# Fitting a minibinder to a PhnB-like protein

The surface this binder covers combines β-strands, which carry aromatic, aliphatic and polar side chains, with two loops, one acidic and the other rich in proline. It belongs to a PhnB-like domain-containing protein from Rhodobacterales. The binder is a 76-residue minibinder that meets it with its second and third helices.

Target sequence: MPIPYLHFQGHCAEALALYADIFGATDLQLMRYADAPDVDDTLRDPTRIIHGQLTLPDGVLMASDYPPGMTGDPQAAVSIMQVTDTLAEGRRIFAALAAGGAVVQDFGSTSFSRGFGMLRDRYGTHWMISVAAEDPLDATADA

Starting binder sequence: MEIDELMDRVRENVNFNEEGFRIGIRLLSDYLRDSIEEKEFGDLSEEEYEELDRDSELAYRARNALIAEIFERENQ

Folding the sequences together gives this model.
Amino acid sequence: MPIPYLHFQGHCAEALALYADIFGATDLQLMRYADAPDVDDTLRDPTRIIHGQLTLPDGVLMASDYPPGMTGDPQAAVSIMQVTDTLAEGRRIFAALAAGGAVVQDFGSTSFSRGFGMLRDRYGTHWMISVAAEDPLDATADA
Amino acid sequence: MEIDELMDRVRENVNFNEEGFRIGIRLLSDYLRDSIEEKEFGDLSEEEYEELDRDSELAYRARNALIAEIFERENQ
């Protein structure tokens, strides 16, 4: 199963903590540059993350910060898609990720989804939020 | 050290034994330290800076791959 690997410029810990809260992570592992083995002392940093790993019920995300003094490219041309079972959950996740960021397409009904939206969050990660097709046997569950 | 020589040394160490992963991470981290110092204090042309920046990105991603592999093995 593919694992997305995200690169941040100093806010990896904050980003993964936000995602852990929004998506209900079962585990969050963070190793700071300050605590990493096999790293030169000049790269040690109390806030930057050399490796972060977020375990979700149905997947894993990995991430790190560039070391202090190095600047990398911003995240581009990739989106993480989150599918939800209900409109209410889709709206909640979209709003939570969009706070402090930029909305690309407002969350709403489309020809292919009863709830879909696109955004770039405050840490630069691009998201698409889509509500799963309604189960015919559960047609009274959503509005 | 040139990036190609660095990557050859990293590959040799990680293929040799498990301790080689840690040696590889150290080699890549040392390269990043030197690169950061050269970008800040070196007298680089724009072309030299861009080349060093690309090589630094490779070293950074290679180091991340080794660290991620260690975490994946420990989660099994």
């Amino acid at each position: 199963m593919p694992i997305p690997y995200l690169h941040f410029q100093g806010h990896c810990a904050e980003a993964l903590a936000l995602y852990a809260d929004i998506f209900g992570a079962t585990d969050l592992q963070l190793m700071r540059y300050a605590d990493a083995p096999d790293v030169d002392d000049t790269l040690r940093d109390p806030t930057r993350i050399i490796h972060g790993q977020l375990t979700l019920p149905d997947g894993v995300l990995m991430a790190s910060d560039y070391p202090p003094g190095m600047t990398g490219d911003p995240q581009a041309a990739v989106s993480i898609m989150q599918v939800t079972d209900t409109l209410a959950e889709g709206r909640r996740i979209f709003a939570a990720l969009a706070a402090g960021g930029a909305v690309v397409q407002d969350f709403g009904s489309t020809s292919f989804s009863r709830g879909f939206g696109m955004l770039r969050d405050r840490y630069g990660t691009h998201w698409m939020i889509s509500v799963a097709a309604e189960d015919p046997l559960d047609a009274t569950a959503d509005a | 050290m040139e990036i190609d020589e660095l990557m050859d040394r990293v590959r040799e160490n990680v293929n040799f034994n498990e301790e080689g992963f840690r040696i590889g991470i150290r080699l890549l981290s040392d390269y990043l330290r030197d690169s950061i110092e050269e970008k800040e204090f070196g007298d680089l042309s724009e072309e030299e800076y861009e080349e060093l920046d690309r090589d630094s990105e490779l070293a950074y991603r290679a180091r991340n791959a080794l660290i991620a592999e260690i975490f994946e093995r420990e989660n099994q």

All structures here are models, and every effect on binding is a computed estimate that no experiment has checked. Substitutions are always in the binder, and each trial is made from, and compared with, the best design so far.

## Asp30→Ser, Glu57→Gln, Arg63→Leu, Phe71→Val

If this variant were built, would it beat the starting design at binding the target? Most likely yes, by prediction, and all four substitutions are carried forward.

On helix 2, Ser30 removes a negative charge beside target Asp40, plausibly easing repulsion. On helix 3, Gln57 keeps the hydrogen bond to target Tyr66 and adds contact with target Met70. Leu63 stays against target Ile50 but gives up arginine's hydrogen bond to target Tyr33, while Val71 retains only target His51 among phenylalanine's partners. No single substitution can take the credit.

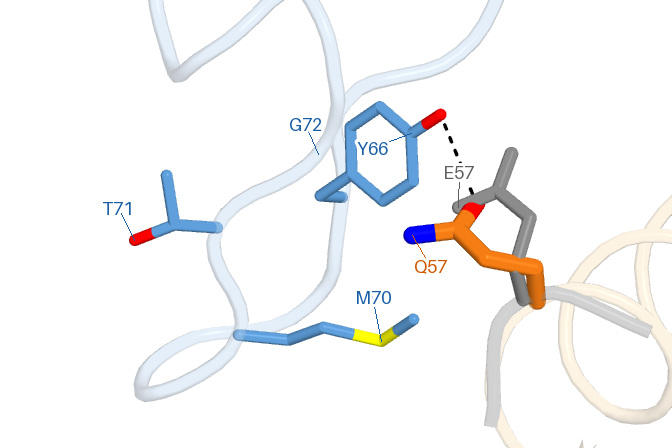
Glu57→Gln, with the old side chain gray, the new one orange, and target residues including Tyr66 and Met70 blue. These views use one predicted model apiece and draw its polar contacts as dashes; the discussion ignores those that don't recur across predictions.

## Arg22→Glu, Tyr60→Phe, Val71→Phe

Should these substitutions be avoided? Not necessarily: predicted binding is about the same, though they are not kept.

Phe60 still rests against the target's His7, Tyr66, Pro67 and Met70, but lacks the hydroxyl that bonded to target His7 and Ser64. Glu22 replaces a salt bridge to target Asp38 with a like charge. Phe71 regains target Gln29 and Met31, which may offset those losses.

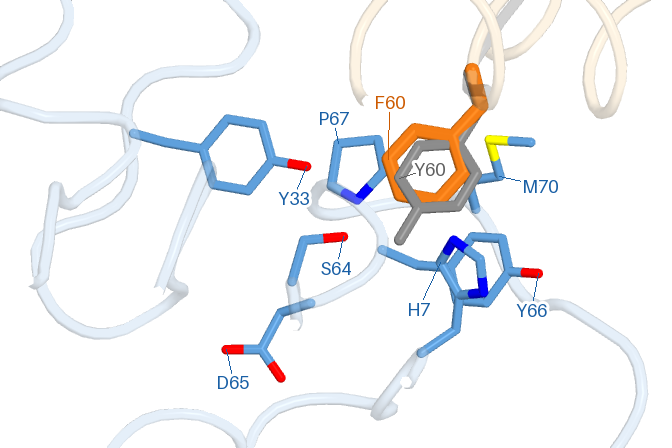
Tyr60→Phe among target His7, Ser64, Tyr66, Pro67 and Met70.

## Arg26→Gln, Ser29→Ala, Leu63→Phe

Is this combination likely to hurt the interaction? Yes, predicted binding is far worse, and the variant is dropped.

The model cannot place it reliably, so only the old contacts offer clues. Gln26 cannot reproduce arginine's salt bridge to target Asp38, and Ala29 lacks the hydroxyl that bonded to the backbone of target Asp40. Phe63 may also be too bulky beside target Ile50.

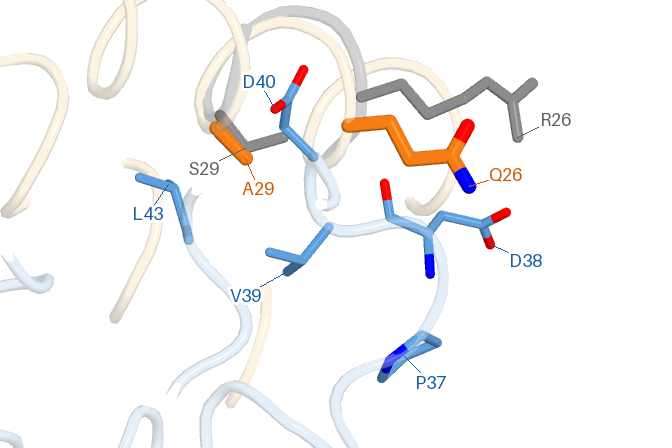
Ser29→Ala and Arg26→Gln, overlaid on the earlier pose, near target Asp38, Val39 and Asp40.

## Arg22→Val, Ile25→Val, Leu63→Phe

How do these substitutions affect binding? Very unfavorably: modeled binding suffers badly, and none is retained.

No dependable bound arrangement emerges. Val22 removes the charge that paired with target Asp38, and Val25 shortens a side chain that lay along target Pro37, Asp38 and Val39. Phe63 is shared with the previous trial, making it a suspect without isolating it.

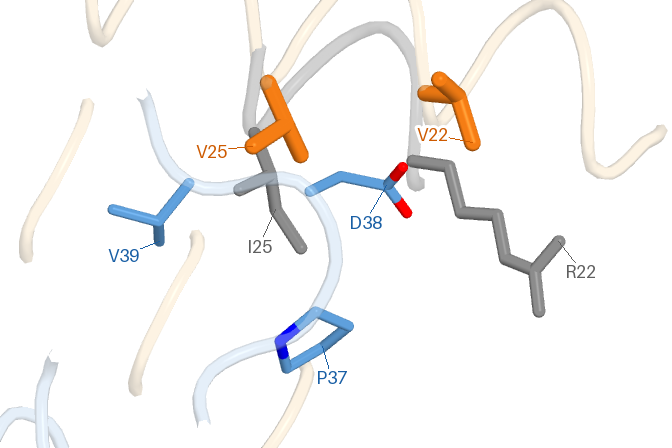
Ile25→Val and Arg22→Val, overlaid on the earlier pose, beside target Pro37, Asp38 and Val39.

## Ile67→Ala, Val71→Met, Glu72→Lys

Would this variant outdo the best design so far? Yes, it is expected to bind better, and it takes over that role.

Where valine touched only target His51, the long, flexible Met71 also reaches target Gln29, Leu30 and Gln53. Ala67 keeps target Ile50 but loses target Pro37 and His51, and Lys72 gives up glutamate's contacts with target Gln53 and Met62. Binder Asn64 gains a hydrogen bond to the backbone of target Ile50, suggesting that a smaller residue at 67 lets helix 3 settle against the strands.

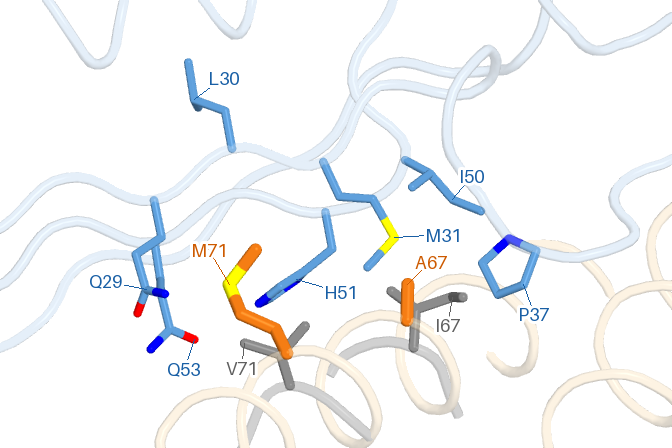
Val71→Met and Ile67→Ala with target Gln29, Leu30, Ile50, His51 and Gln53.

## Tyr60→Gln, Arg61→Ile, Leu63→Asn

Is this a set to avoid? Yes, predicted binding drops, so it is set aside.

Gln60 exchanges tyrosine's hydrogen bonds to target His7 and Ser64 for one to target Tyr33 and covers less of the surface. Polar Asn63 only grazes target Ile50, which probably prefers a hydrophobic partner. Ile61 loses what was already a marginal contact, and binder Gln57 lets go of target Tyr66.

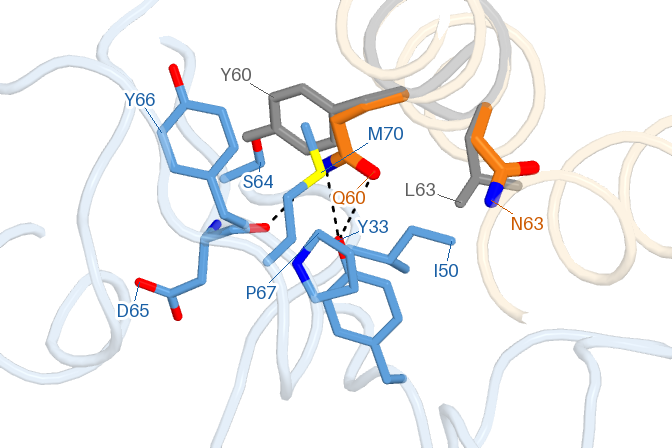
Tyr60→Gln and Leu63→Asn with target Tyr33, Ile50, Ser64 and Tyr66.

## Arg26→Lys, Tyr60→Ser, Met71→Lys, Asn75→Asp

Could these substitutions harm the interaction? Yes, the predicted loss is large, and they are discarded.

The variant's position on the target is uncertain. Serine is probably too small to fill Tyr60's place between target His7 and Pro67. Lys71 brings charge to where methionine lay across the strands, and Asp75 alters a hydrogen-bond partner of target Gln29. Lys26 preserves the positive charge that faced target Asp38.

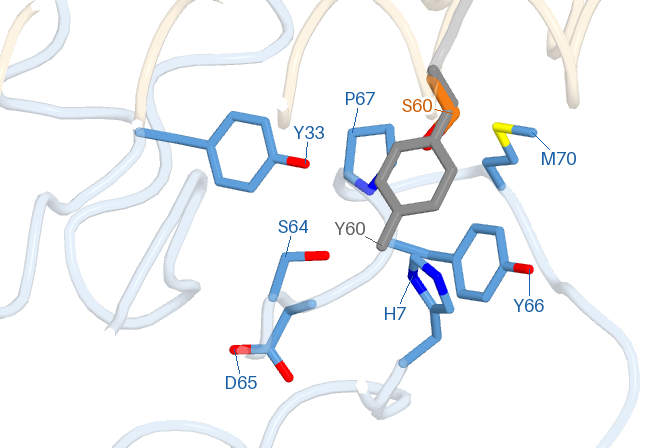
Tyr60→Ser, overlaid on the earlier pose, among target His7, Ser64, Tyr66 and Pro67.

## Ile3→Leu, Ile70→Leu, Met71→Val

What is the effect of this trio on binding? It is unfavorable in the model, and the best design so far stands.

Val71 touches target Met31 but loses methionine's reach to target Leu30 and Gln53. Leu70 keeps target Pro37 while losing target Met31, and binder Arg22 loses its salt bridge to target Asp38. Position 3, on helix 1, makes no lasting contact either way, so poorer packing by helix 3 is a plausible cause.

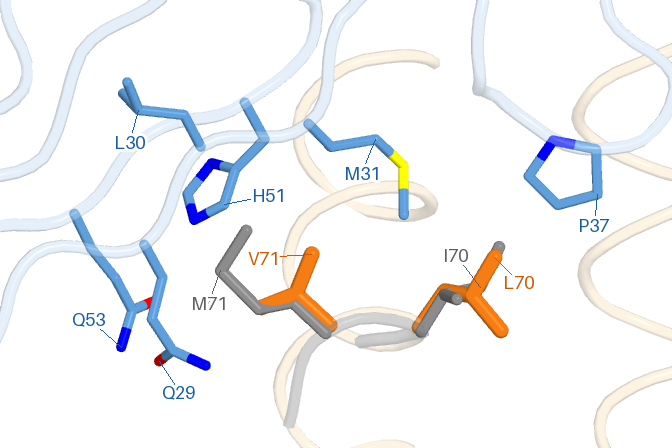
Met71→Val and Ile70→Leu with target Gln29, Leu30, Met31, Pro37 and His51.

## Ile25→Val, Leu32→Tyr, Tyr60→Trp

Assuming this variant were made, would it bind better than the best design so far? Probably not; it is predicted to fall far short and is not kept.

Some contacts grow: Val25 adds target Pro37, and Tyr32 reaches target Pro67, Met70 and the backbone of Pro68. Trp60, however, bonds to target Tyr33 instead of His7 and Ser64, while binder Gln57 loses target Tyr66 and binder Ile36 loses target Met70. The larger side chains may crowd the proline-rich loop.

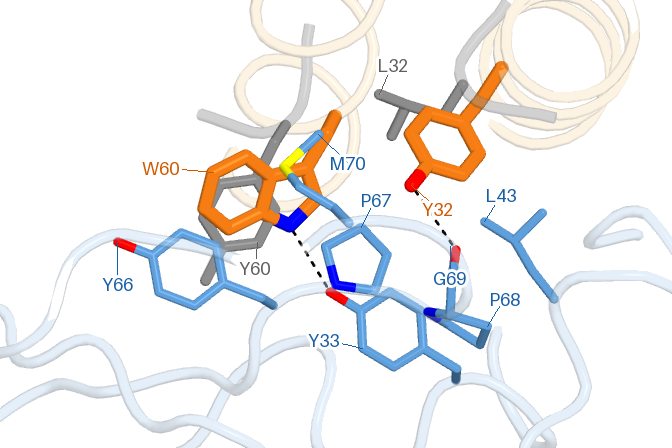
Tyr60→Trp and Leu32→Tyr with target Tyr33, Leu43, Pro67, Pro68 and Met70.

## Ser30→His, Leu32→Met, Arg33→Met, Arg61→Gln

Should a designer steer clear of this combination? Yes, computed binding falls steeply, and it goes no further.

Met33 keeps target Thr42 but loses arginine's packing and salt bridge with target Asp40. A new hydrogen bond from His30 to that aspartate apparently does not compensate. Met32 shifts from target Leu43 to Pro67, and Gln61 sits clear of the target. Losing positive charge beside the acidic loop may be the main cost.

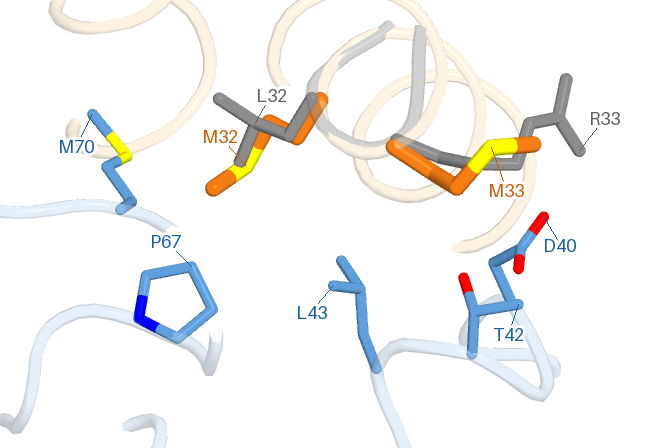
Arg33→Met and Leu32→Met with target Asp40, Thr42, Leu43 and Pro67.

## Arg26→Met, Leu32→Ile, Ala67→Leu

Are these substitutions likely to weaken the interaction? Yes, the model predicts weaker binding, and they are left behind.

Neutral Met26 merely brushes target Asp38, where arginine formed a salt bridge. Ile32 still meets target Leu43. Leu67 adds target Met31 and His51, yet binder Asn64 loses its bond to the backbone of target Ile50, consistent with bulk at 67 propping the helix away.

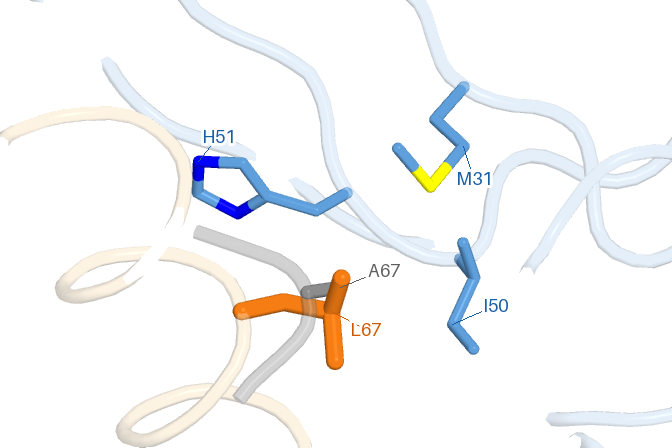
Ala67→Leu beside target Met31, Ile50 and His51.

## Arg22→Phe, Arg33→Lys, Arg61→Gln

How is this set's effect best described? As neutral: predicted binding is essentially unaltered, and the set is not adopted.

Phe22 stays against target Pro37 and Asp38, and Lys33 against target Asp40 and Thr42, although both salt bridges disappear. Those particular bridges therefore seem dispensable, perhaps because lysine still supplies positive charge near the loop. Gln61 gives up only glancing contacts.

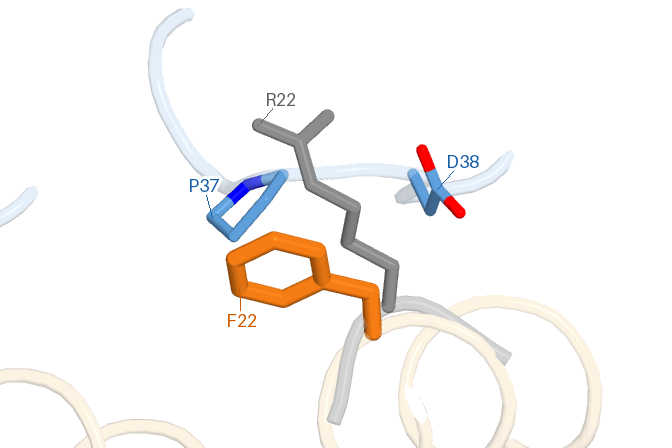
Arg22→Phe beside target Pro37 and Asp38.

## Arg26→Asn, Ser29→Trp, Tyr60→Ile

Would a binder with these substitutions surpass the best design so far? Probably not; its modeled binding is much weaker, and it is dropped.

Trp29 reaches target Leu43, Pro67 and Pro68 but sacrifices serine's bond to the backbone of target Asp40. Asn26 touches target Asp38 without a salt bridge, and Ile60 loses target His7, Ser64 and Asp65. The added hydrophobic contact seems a poor replacement for these polar interactions.

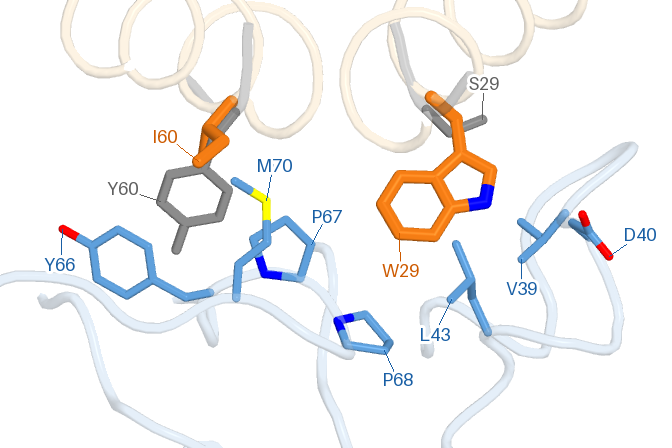
Tyr60→Ile and Ser29→Trp with target Val39, Asp40, Leu43, Tyr66 and Pro67.

## Arg26→Glu, Arg33→Gln, Gln57→Asp, Tyr60→Leu

Is this group best avoided? Yes, binding is expected to drop, so it is not retained.

Glu26 and Gln33 remove the salt bridges to target Asp38 and Asp40. Asp57, shorter than glutamine, no longer bonds to target Tyr66. Leu60 holds the proline-rich loop but loses target His7 and Ser64. Binder Arg61 picks up a hydrogen bond to target His7, which may soften the loss.

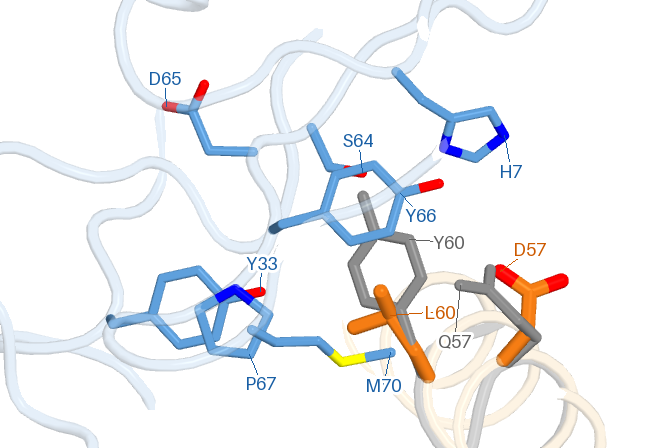
Tyr60→Leu and Gln57→Asp with target His7, Ser64, Tyr66 and Met70.

## Asn13→Ala, Glu40→Lys, Gln57→Glu

Is this combination likely to hurt binding? No, it is predicted to help, and the variant becomes the best design so far.

Glu57 restores the starting residue, keeping the hydrogen bond to target Tyr66 while losing target Met70. Neither position 13 nor position 40 of the binder steadily touches the target, before or after. Binder Met71 gains target Met31, but the contacts do not really explain the improvement. Alanine's preference for helices, or lysine's long-range attraction to an acidic target, might contribute.

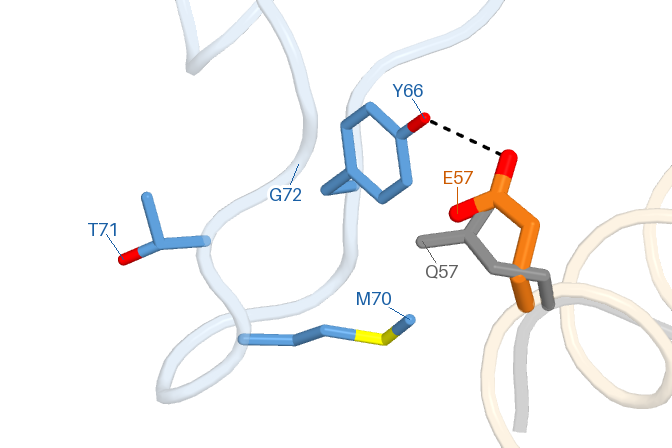
Gln57→Glu near target Tyr66 and Met70.

## Arg22→Lys, Ser56→Ala, Arg61→Lys

What do these substitutions do to binding? Very little, by prediction, and the best design so far is unchanged.

Lys22 lies against target Pro37 and Asp38 as arginine did, and Ala56, like serine, only skims target Met70. Lys61 makes firmer contact with target His7. Charges are conserved, which fits the neutral result.

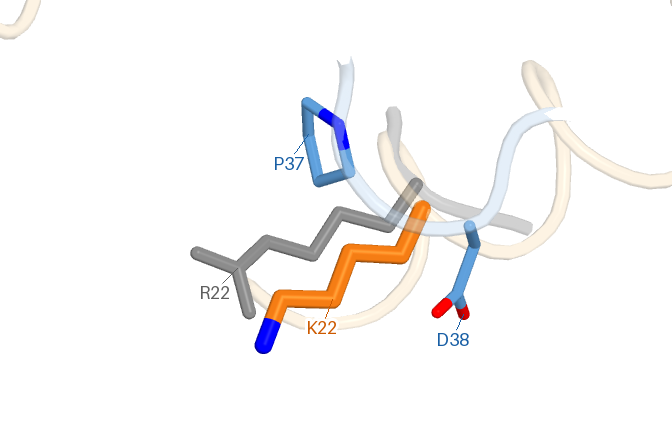
Arg22→Lys beside target Pro37 and Asp38.

## Arg22→Gln, Arg33→Ile, Asn64→Glu

If built, would this variant beat the best design so far? Probably not; computed binding is far poorer, and it is discarded.

Glu64 keeps target Tyr5 and Ser64 but loses the bond to the backbone of target Ile50, plausibly because a carboxylate cannot donate a hydrogen bond as an amide can. Ile33 adds target Leu43 but forfeits the salt bridge to target Asp40. Gln22 preserves arginine's contacts, while binder Glu57 loses target Tyr66.

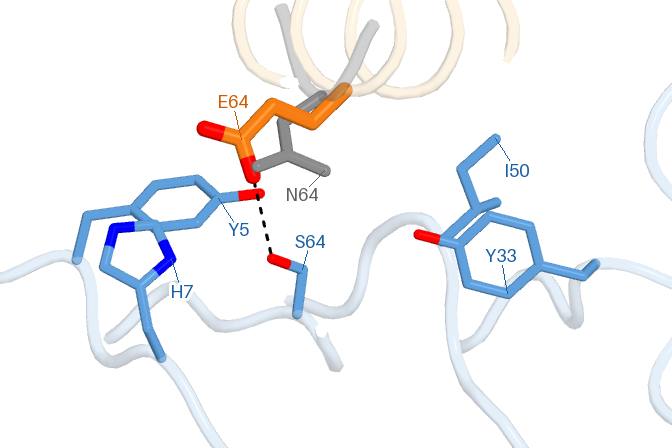
Asn64→Glu among target Tyr5, His7, Ile50 and Ser64.

## Arg22→Lys, Ser30→Ala, Glu46→Lys

Should these substitutions be ruled out? Not necessarily; they are neutral in the model, though not carried forward.

Lys22 again keeps target Pro37 and Asp38. Ala30 has the same faint contact with target Asp40 as serine, and position 46 stays off the interface, leaving the contacts essentially as they were.

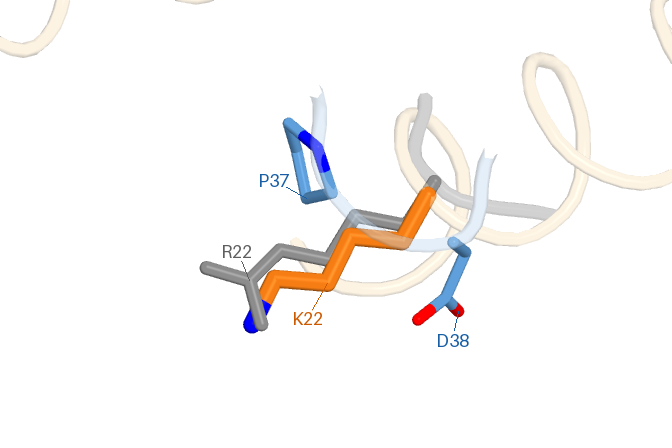
Arg22→Lys with target Pro37 and Asp38.

## Ile25→Lys, Ser29→Tyr, Tyr60→Ala, Leu63→Val

Might this set damage the interaction? Yes, predicted binding is far worse, and the set is rejected.

Without a trustworthy model of the complex, the reasons are inferred from the old contacts. Ala60 removes the ring spanning target His7 and the proline-rich loop, and Val63 shortens the partner of target Ile50. Lys25 brings charge to hydrophobic target Val39, and Tyr29 puts bulk where serine bonded to the target's backbone.

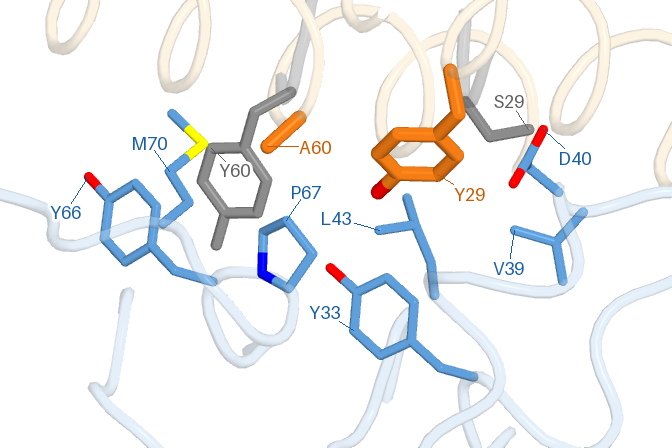
Tyr60→Ala and Ser29→Tyr, overlaid on the earlier pose, with target Val39, Asp40, Tyr66 and Pro67.

## What the target wants from a binder

The best design overall comes from the trial of Asn13→Ala, Glu40→Lys and Gln57→Glu. Relative to the start, it carries Asn13→Ala, Asp30→Ser, Glu40→Lys, Arg63→Leu, Ile67→Ala, Phe71→Met and Glu72→Lys. It is predicted to bind far better, with a confidently modeled interface.

Final binder sequence: MEIDELMDRVREAVNFNEEGFRIGIRLLSSYLRDSIEEKKFGDLSEEEYEELDRDSELAYRALNALAAEIMKRENQ

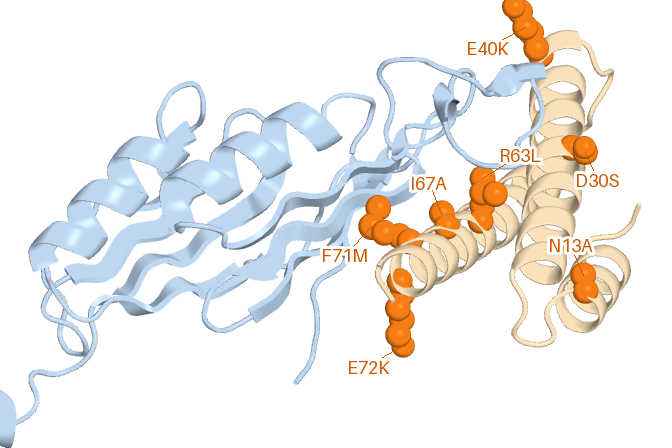
The final complex, with the target pale blue, the binder pale orange, and side chains that differ from the start shown as orange spheres.

Because the substitutions come in groups, preferences at single positions are inferences. On helix 2, the predictions favor positive charge facing the acidic loop: Arg26 for target Asp38, and arginine or lysine at 33 for target Asp40. They also favor hydrophobic Ile25 against target Val39, a small hydrogen-bonding Ser29, and a small uncharged residue at 30. Position 22 is more tolerant.

On helix 3, they favor Tyr60 between target His7 and the proline-rich loop, with phenylalanine the only replacement seen without a predicted loss. Glutamate or glutamine at 57 reaches target Tyr66, Leu63 covers target Ile50, and Asn64 bonds to that residue's backbone. A small Ala67 and a long, flexible Met71 complete the fit against the strands.

The predictions disfavor combinations that strip positive charge from 26 or 33, enlarge 29 or 67, put phenylalanine at 63 or an acid at 64, or give position 60 tryptophan or a nonaromatic side chain.